Designing a minibinder against an ABM domain-containing protein

The target is an ABM domain-containing protein from a Solirubrobacterales bacterium, or possibly one domain of it.

Target sequence: MAVGLRIKFEGGTQEQYDALHSHMGVDQNPPQGLIFHSAGPIEGGWGVIDFWQSREAFDRFVQSRLQPALQELGDRTMQTPPDVREFPVHNITKP

Starting binder, 86 residues in three helices: QSIKDQLKQIFKVIEELKKKTDLTIIVLYLIYIIIIIRRLIKDLEEAIKKGDDEEINEDEIKFLKRLRRKMKRMLKKYQRIARRAQ

A model of the two together, with the target as the first chain:
Amino acid sequence: MAVGLRIKFEGGTQEQYDALHSHMGVDQNPPQGLIFHSAGPIEGGWGVIDFWQSREAFDRFVQSRLQPALQELGDRTMQTPPDVREFPVHNITKP
Amino acid sequence: QSIKDQLKQIFKVIEELKKKTDLTIIVLYLIYIIIIIRRLIKDLEEAIKKGDDEEINEDEIKFLKRLRRKMKRMLKKYQRIARRAQ
């Protein structure tokens, strides 16, 4: 089942996000199962809205790519754990 | 950000971690706790090296290193559990 993720990094900045995003090479090598990724500033931090083909695809991305990137970047990226709120995707309309 | 604020952040994140049941989220929390601890240890060691206040307690650094080792052990445990759950 496809899932949507509403993610907030409290206190996160564009610079911290850019360091993480570019380090993982997401634009050059999109993760398997990623449907759509978006990121931008929100009140109190940095926001990400993702759609994945399955929760397992997101979990694999976290395990294989996000976890090592966080450990390598350390204090150069977001400094708080993300608040991750999952919802099941009933429908996607593409233009 | 003060050393006192960084300590508060570590314990706040640990308390939040205790409430989590999602393996992926638990692992992320542990990684962030380790990052925050590592940064605080670095800041304390640099303050000592610059001669900033001999009142900085080496016992605090020892405590943080022990806490970091505990969090690293927990991280390995949960990463293994998460891999088996796939």
């Amino acid at each position: 089942m496809a899932v949507g993720l509403r993610i907030k990094f409290e206190g996160g900045t564009q610079e911290q996000y850019d360091a993480l995003h570019s380090h993982m090479g997401v634009d050059q090598n999109p993760p398997q199962g990623l449907i759509f990724h978006s990121a931008g500033p929100i009140e109190g931090g940095w926001g990400v809205i993702d759609f994945w083909q399955s929760r397992e695809a997101f979990d694999r991305f976290v395990q294989s790519r996000l976890q090592p990137a966080l450990q390598e970047l350390g204090d150069r990226t977001m400094q708080t754990p993300p608040d991750v709120r999952e919802f099941p995707v009933h429908n996607i309309t593409k233009p | 950000q003060s050393i006192k604020d960084q300590l508060k952040q570590i314990f706040k994140v640990i308390e939040e971690l205790k409430k989590k049941t999602d393996l992926t989220i638990i692992v992320l929390y542990l990684i962030y706790i380790i990052i925050i601890i590592r940064r605080l240890i670095k800041d304390l060691e640099e303050a000592i090296k610059k001669g900033d206040d001999e009142e900085i307690n080496e016992d605090e650094i020892k405590f943080l290193k022990r806490l970091r080792r505990k969090m690293k052990r927990m991280l390995k445990k949960y990463q293994r559990i998460a891999r088996r759950a796939q």

The target's site combines a helical stretch, where Val62, Leu66 and Leu70 lie among polar residues, with a loop running from Gly74 to Pro82. The binder covers it mainly with helix 2, while helices 1 and 3 add peripheral contacts. All structures here are predicted, and each effect on binding is a computed judgment of the modelled interface, not a measurement. Each mutant is built on the baseline, the best design so far.

1. p.Ile25Met + p.Leu28Ser is disfavored by the calculation. On binder helix 2, Ile25 rests against target Val84, and Leu28 against target Val62 and Leu66. Met25 finds no lasting partner, while Ser28 hydrogen-bonds to target Gln67. That bond probably cannot repay the lost hydrophobic packing.

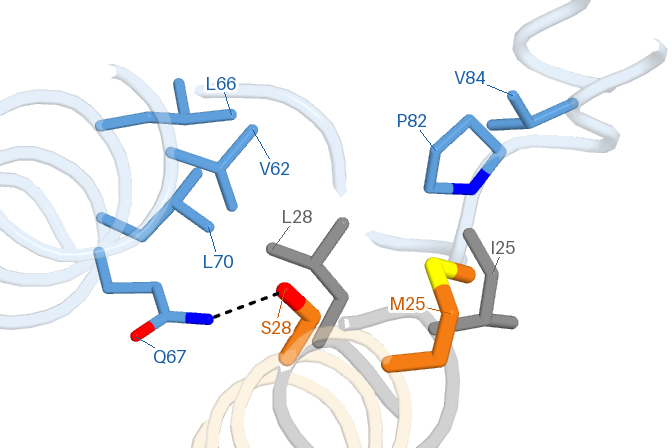
Binder p.Leu28Ser + p.Ile25Met near target Val62, Leu66, Gln67 and Val84, with old side chains gray, new ones orange and target residues blue. These views use one predicted model apiece and draw its polar contacts as dashes; the description keeps to bonds found in a majority of the models.

2. With p.Asp22Arg + p.Ile31Leu + p.Arg38Lys, the modelled interface deteriorates. Asp22, in the binder loop before helix 2, forms a salt bridge with target Arg55. Arg22 pairs with target Asp59 and Glu86 instead, but brings positive charge beside Arg55. Binder Leu31 trades target Leu70 for Gln71, and position 38 has little contact to lose. Repulsion and poorer nonpolar packing may both contribute.

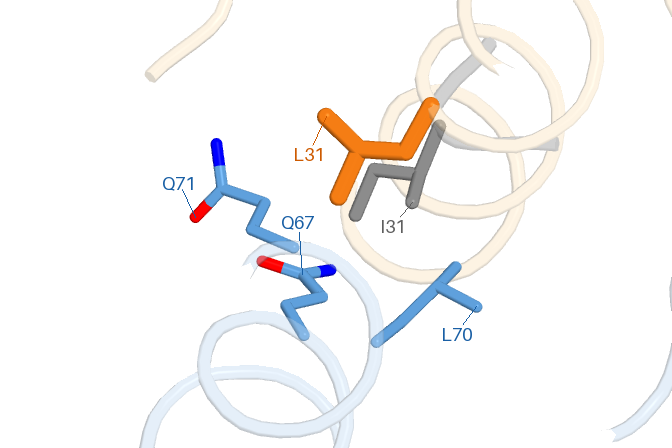
Binder p.Ile31Leu beside target Gln67, Leu70 and Gln71.

3. The calculation strongly disfavors p.Gln9Leu + p.Asp22Trp + p.Leu28Gln. The binder cannot be placed reliably, so its new contacts are unknown. Its Gln9 only grazes the target loop, which makes the loss of charged Asp22 and hydrophobic Leu28 the likelier cause.

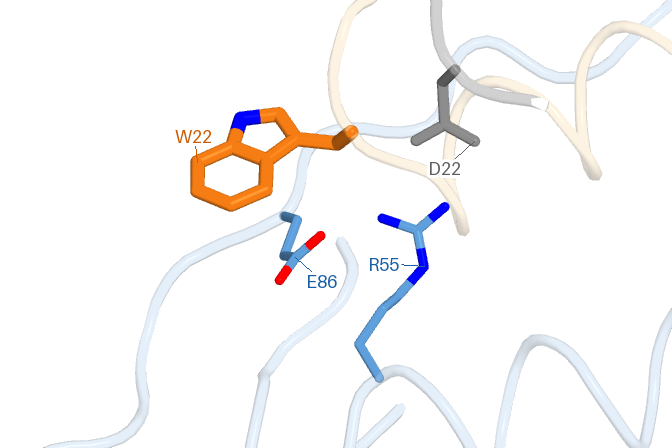
Binder p.Asp22Trp, overlaid on the baseline pose, near target Arg55 and Glu86.

4. p.Val13Ile + p.Tyr29Asn + p.Gln79His is disfavored. Binder positions 13 and 29 still touch target Pro81, and His79 on binder helix 3 preserves the hydrogen bond to target Gln67. Binder Arg39 even gains a salt bridge with target Asp75. These contacts leave the result unexplained.

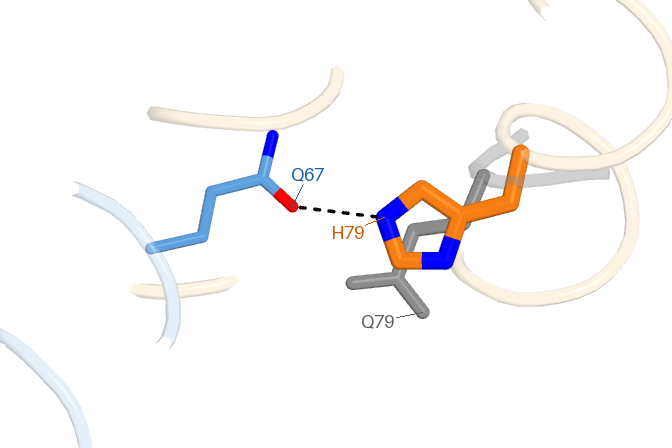
Binder p.Gln79His beside target Gln67.

5. The modelled interface deteriorates sharply with p.Thr24Tyr + p.Gln86Glu. Thr24, early in binder helix 2, hydrogen-bonds to target Asp59 and sits against Val62. Tyrosine keeps neither interaction and lies against target Asp59 and Gln63, perhaps because it is too bulky. At the binder's C terminus, Glu86 also gives up a hydrogen bond to target Gln63.

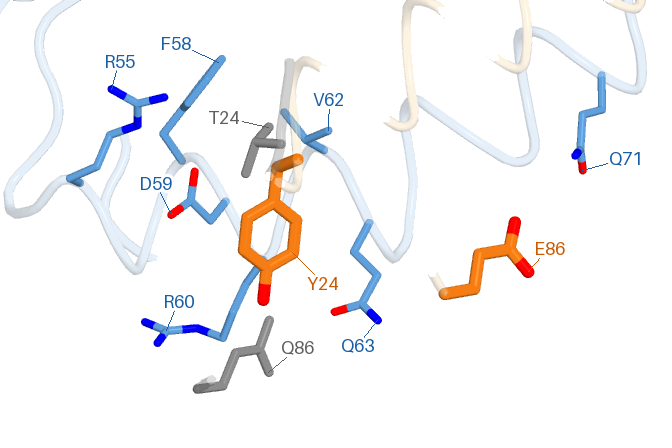
Binder p.Thr24Tyr + p.Gln86Glu with target Asp59, Val62 and Gln63.

6. p.Ile31His + p.Tyr32Met + p.Arg83His is strongly disfavored. Binder His31 hydrogen-bonds to target Gln67 but leaves Leu70. Binder Met32 keeps the tyrosine's partners except target Pro82, and binder His83 loses target Gln63. Binder Val27, Leu28 and Ile35 also shed contacts, suggesting that helix 2 seats less well.

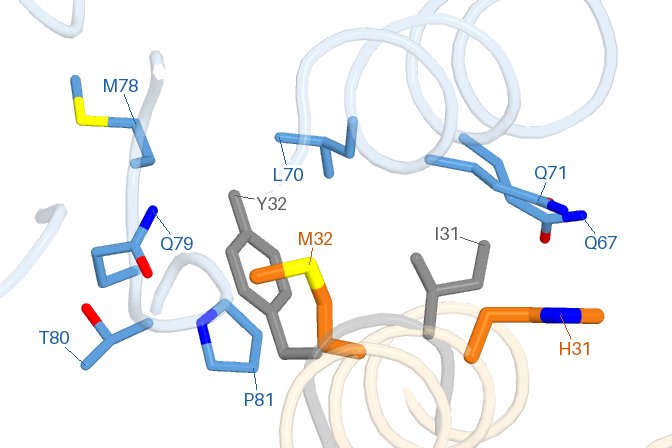
Binder p.Tyr32Met + p.Ile31His against target Gln67, Leu70 and Pro81.

7. With p.Leu28Gln + p.Ile35Ser, the modelled interface deteriorates greatly. Binder Gln28 leaves target Val62 and Leu66, instead bonding to Gln67 and touching Pro82. Binder Ile35 covers target Leu70 and Gly74, whereas serine merely skims the loop. Both swaps put polar groups on a face that appears to need hydrocarbon.

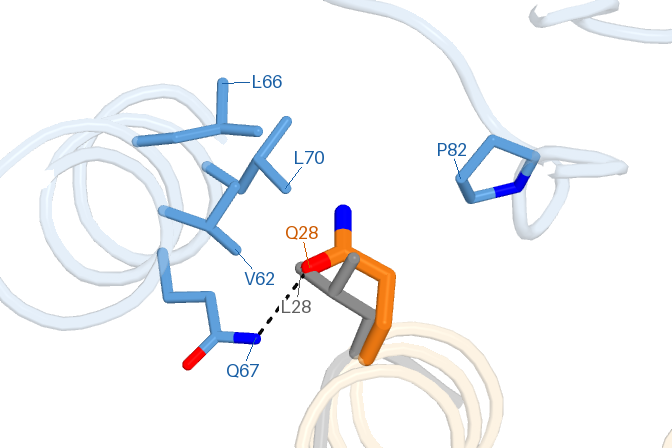
Binder p.Leu28Gln among target Val62, Leu66, Gln67 and Pro82.

8. p.Asp22Ala + p.Ile35Pro is heavily disfavored, and no trustworthy binding geometry emerges. Alanine cannot form the salt bridge with target Arg55. Proline lacks a backbone amide hydrogen, so it may distort binder helix 2 where Ile35 meets target Leu70 and Gly74.

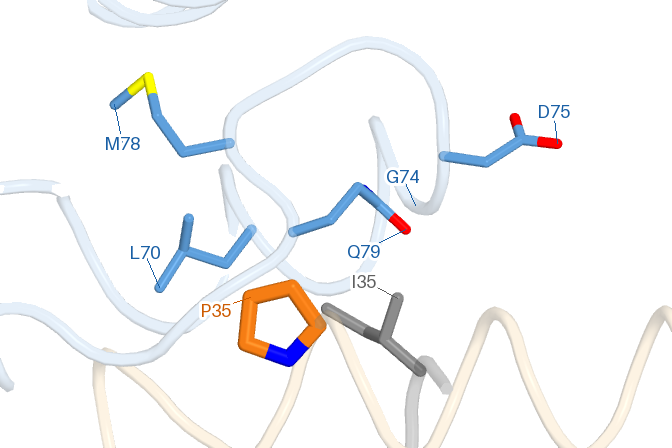
Binder p.Ile35Pro, overlaid on the baseline pose, near target Leu70 and Gly74.

9. The calculation strongly disfavors p.Gln9Ser + p.Leu28Glu + p.Arg83Leu. Binder Ser9 and Leu83 have no stable partners, and Glu28 only brushes the patch that leucine fills, plausibly because burying a charge is costly. Nearby, binder Asp22 loses its salt bridge, Thr24 its hydrogen bond and Ile25 its packing.

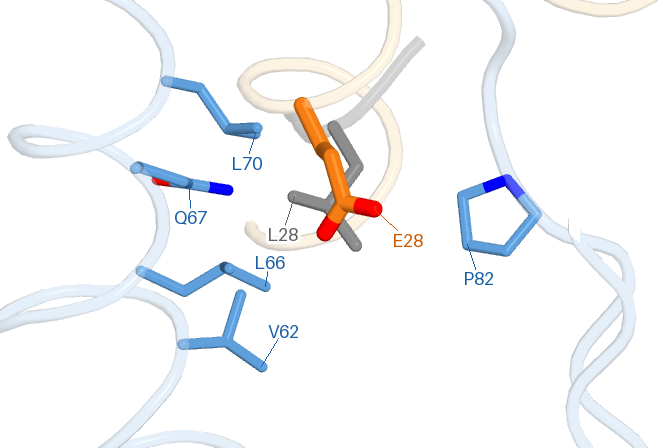
Binder p.Leu28Glu facing target Val62, Leu66 and Leu70.

10. p.Asp22Asn + p.Tyr29Phe + p.Arg83Met makes the modelled interface deteriorate sharply. Binder Phe29 still meets target Pro81, but neutral Asn22 forfeits the salt bridge with target Arg55, and Met83 leaves target Gln63. Binder Ile31 also loses target Leu70. These losses seem likelier causes than the missing tyrosine hydroxyl.

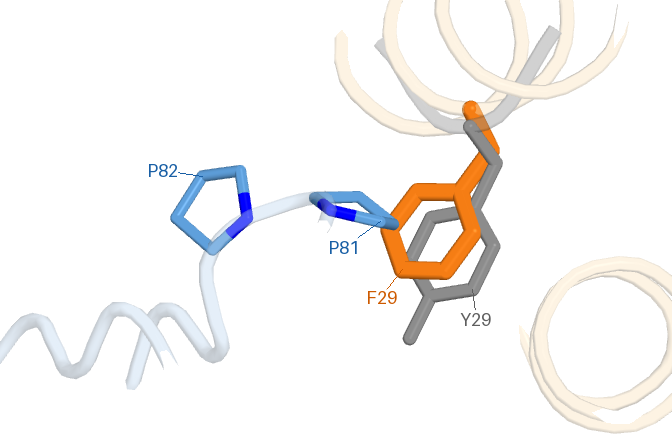
Binder p.Tyr29Phe beside target Pro81 and Pro82.

11. p.Tyr29Trp + p.Tyr32Phe + p.Arg39Ala leaves the modelled interface about as good as before, and is not kept. Binder Trp29 adds packing and a backbone hydrogen bond at target Pro82, while Phe32 adds target Met78. Binder Ala39 loses the hydrogen bond to target Gln79, and Leu28 slips off target Val62. Gains and losses may cancel.

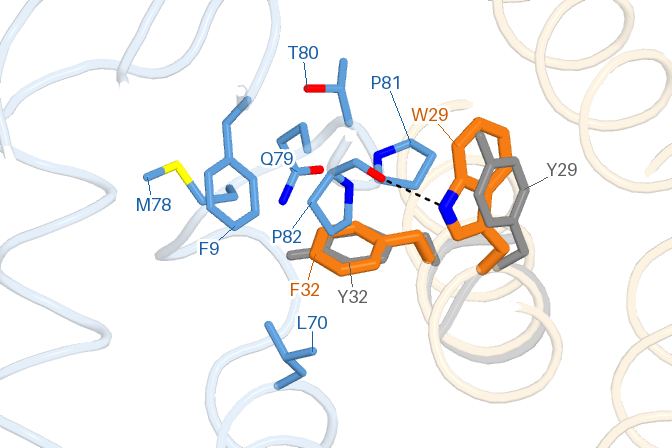
Binder p.Tyr32Phe + p.Tyr29Trp along target Met78, Pro81 and Pro82.

12. The calculation is roughly indifferent to p.Gln9Tyr + p.Arg39Ser + p.Arg83Thr. Binder Tyr9 settles against target Thr80, Thr83 turns a packing contact with target Gln63 into a hydrogen bond, and Ser39 loses target Gln79. Neither arginine seems indispensable. The starting design remains the baseline.

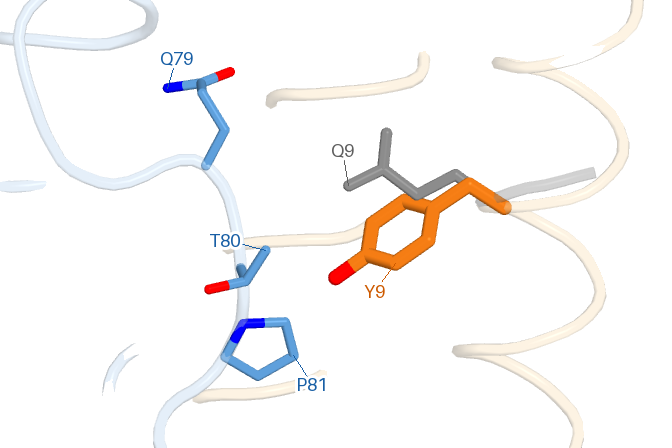
Binder p.Gln9Tyr near target Gln79, Thr80 and Pro81.

13. p.Gln9His + p.Arg39Lys is favored by the calculation and becomes the baseline. On binder helix 1, His9 replaces a glancing contact with a hydrogen bond to the backbone of target Gln79 and packing against Thr80. Binder Lys39 exchanges arginine's bond to target Gln79 for contact with Asp75. A closer fit to the loop may outweigh the hydrogen bonds lost by binder Gln79 and Gln86, though neither swap is tested alone.

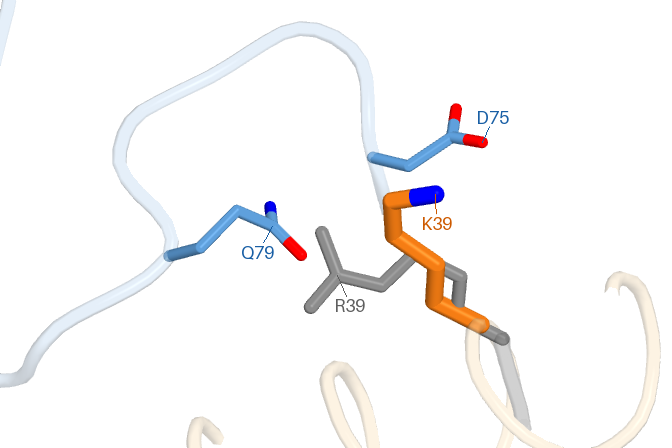
Binder p.Arg39Lys with target Asp75 and Gln79.

14. p.Ile25Val + p.Leu28Pro is strongly disfavored, and the binder's placement becomes uncertain. Valine shortens the side chain that reaches target Val84. Proline removes the leucine covering target Val62 and Leu66, and probably disturbs binder helix 2 as well.

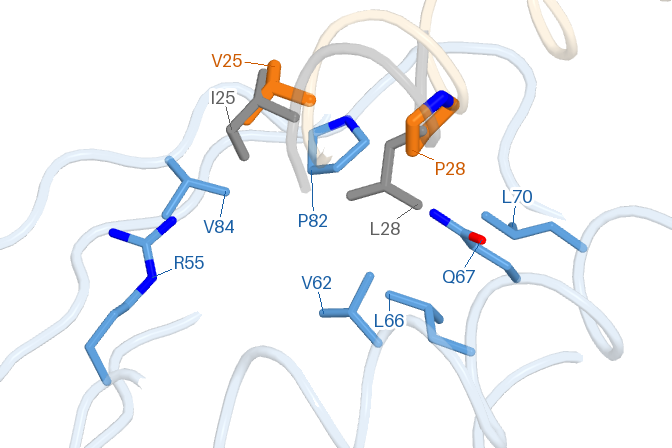
Binder p.Leu28Pro + p.Ile25Val near target Val62, Leu66 and Val84.

15. p.Ile25Glu + p.Val27Phe comes out about level with the baseline and is set aside. Binder Val27 hardly reaches the target, whereas Phe27 spreads across target Val62, Gln63 and Gln67. Binder Glu25 still touches target Val84 but approaches Asp83, so repulsion may offset the added packing.

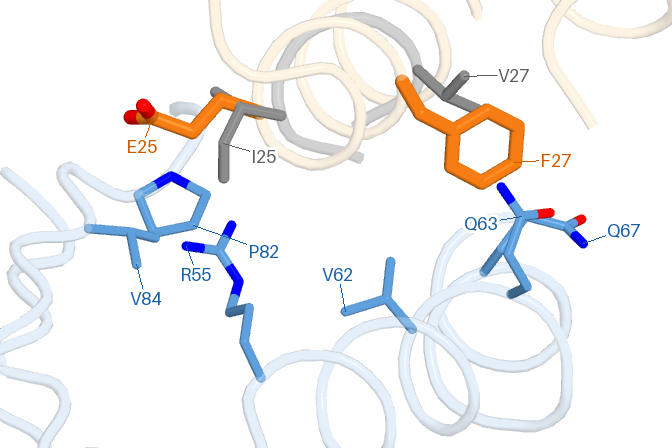
Binder p.Ile25Glu + p.Val27Phe with target Val62, Gln63, Gln67 and Val84.

16. p.Ile31Gln + p.Tyr32Phe is neither favored nor disfavored, so the baseline stands. Binder Gln31 leaves target Gln67, hydrogen-bonds to Gln71 and stays against Leu70. Binder Phe32 again adds target Met78. Position 31 appears to accept a polar residue when the Leu70 contact survives.

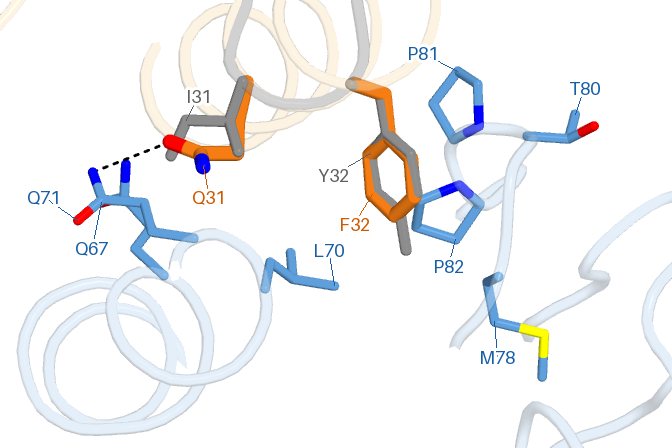
Binder p.Tyr32Phe + p.Ile31Gln beside target Leu70, Gln71 and Met78.

17. With p.Tyr32Phe + p.Glu46Lys + p.Lys50Asn, the modelled interface holds steady and nothing is carried forward. Binder positions 46 and 50, farther along helix 2, have no lasting target contact before or after. This nearly isolates Phe32, suggesting that the hydroxyl is dispensable and that reaching target Met78 gains little by itself.

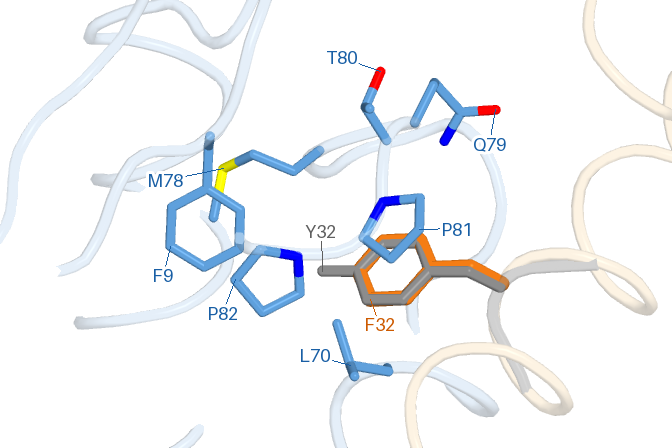
Binder p.Tyr32Phe among target Leu70, Met78 and Pro81.

18. The modelled interface improves with p.Ile31Thr + p.Tyr32Phe + p.Ile36Asn, and all three swaps are kept. Binder Thr31, branched like isoleucine, retains target Gln67 and Leu70. Binder Phe32 gains target Met78 and loses Pro82, which binder Leu28 now touches. Where binder Ile36 simply leans on target Gln79, Asn36 hydrogen-bonds to its backbone. Since Phe32 looks neutral elsewhere, the gain plausibly comes from Asn36, Thr31 or the combination.

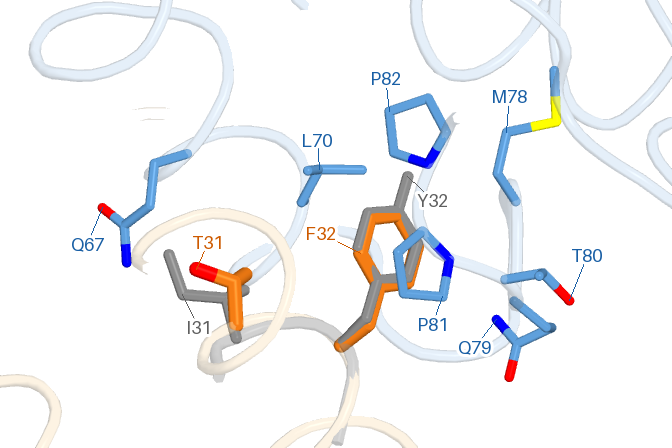
Binder p.Tyr32Phe + p.Ile31Thr against target Gln67, Leu70, Met78 and Gln79.

The best design overall is mutant 18, which differs from the start by p.Gln9His + p.Ile31Thr + p.Tyr32Phe + p.Ile36Asn + p.Arg39Lys. The calculation favors it over the start and predicts its interface with confidence.

Final sequence: QSIKDQLKHIFKVIEELKKKTDLTIIVLYLTFIIINIRKLIKDLEEAIKKGDDEEINEDEIKFLKRLRRKMKRMLKKYQRIARRAQ

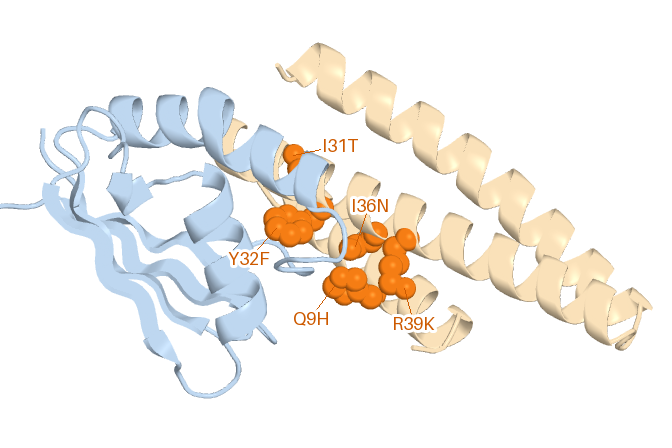
The final complex, with the target pale blue, the binder pale orange and side chains that differ from the start as orange spheres.

The predictions favor an unbroken binder helix 2 with a hydrophobic center: Leu28 on target Val62 and Leu66, an aromatic residue at 32 between target Leu70 and the loop, and Ile35 on target Leu70 and Gly74. Binder position 31 accepts isoleucine, threonine or glutamine, all of which keep contact with target Leu70. Binder Val13 and Tyr29 cover target Pro81.

Around that center, the predictions favor well-placed polar groups. At one end, binder Asp22 pairs with target Arg55 and compact Thr24 bonds to target Asp59. At the other, binder His9 and Asn36 bond to the backbone of target Gln79, while position 39 tolerates several side chains. Because the swaps come in groups, these preferences are inferences. The changes to avoid, on this computed evidence, are proline within helix 2, polar or charged replacements for Leu28, a small polar residue at 35, a bulky ring at 24 and loss of the acid at 22.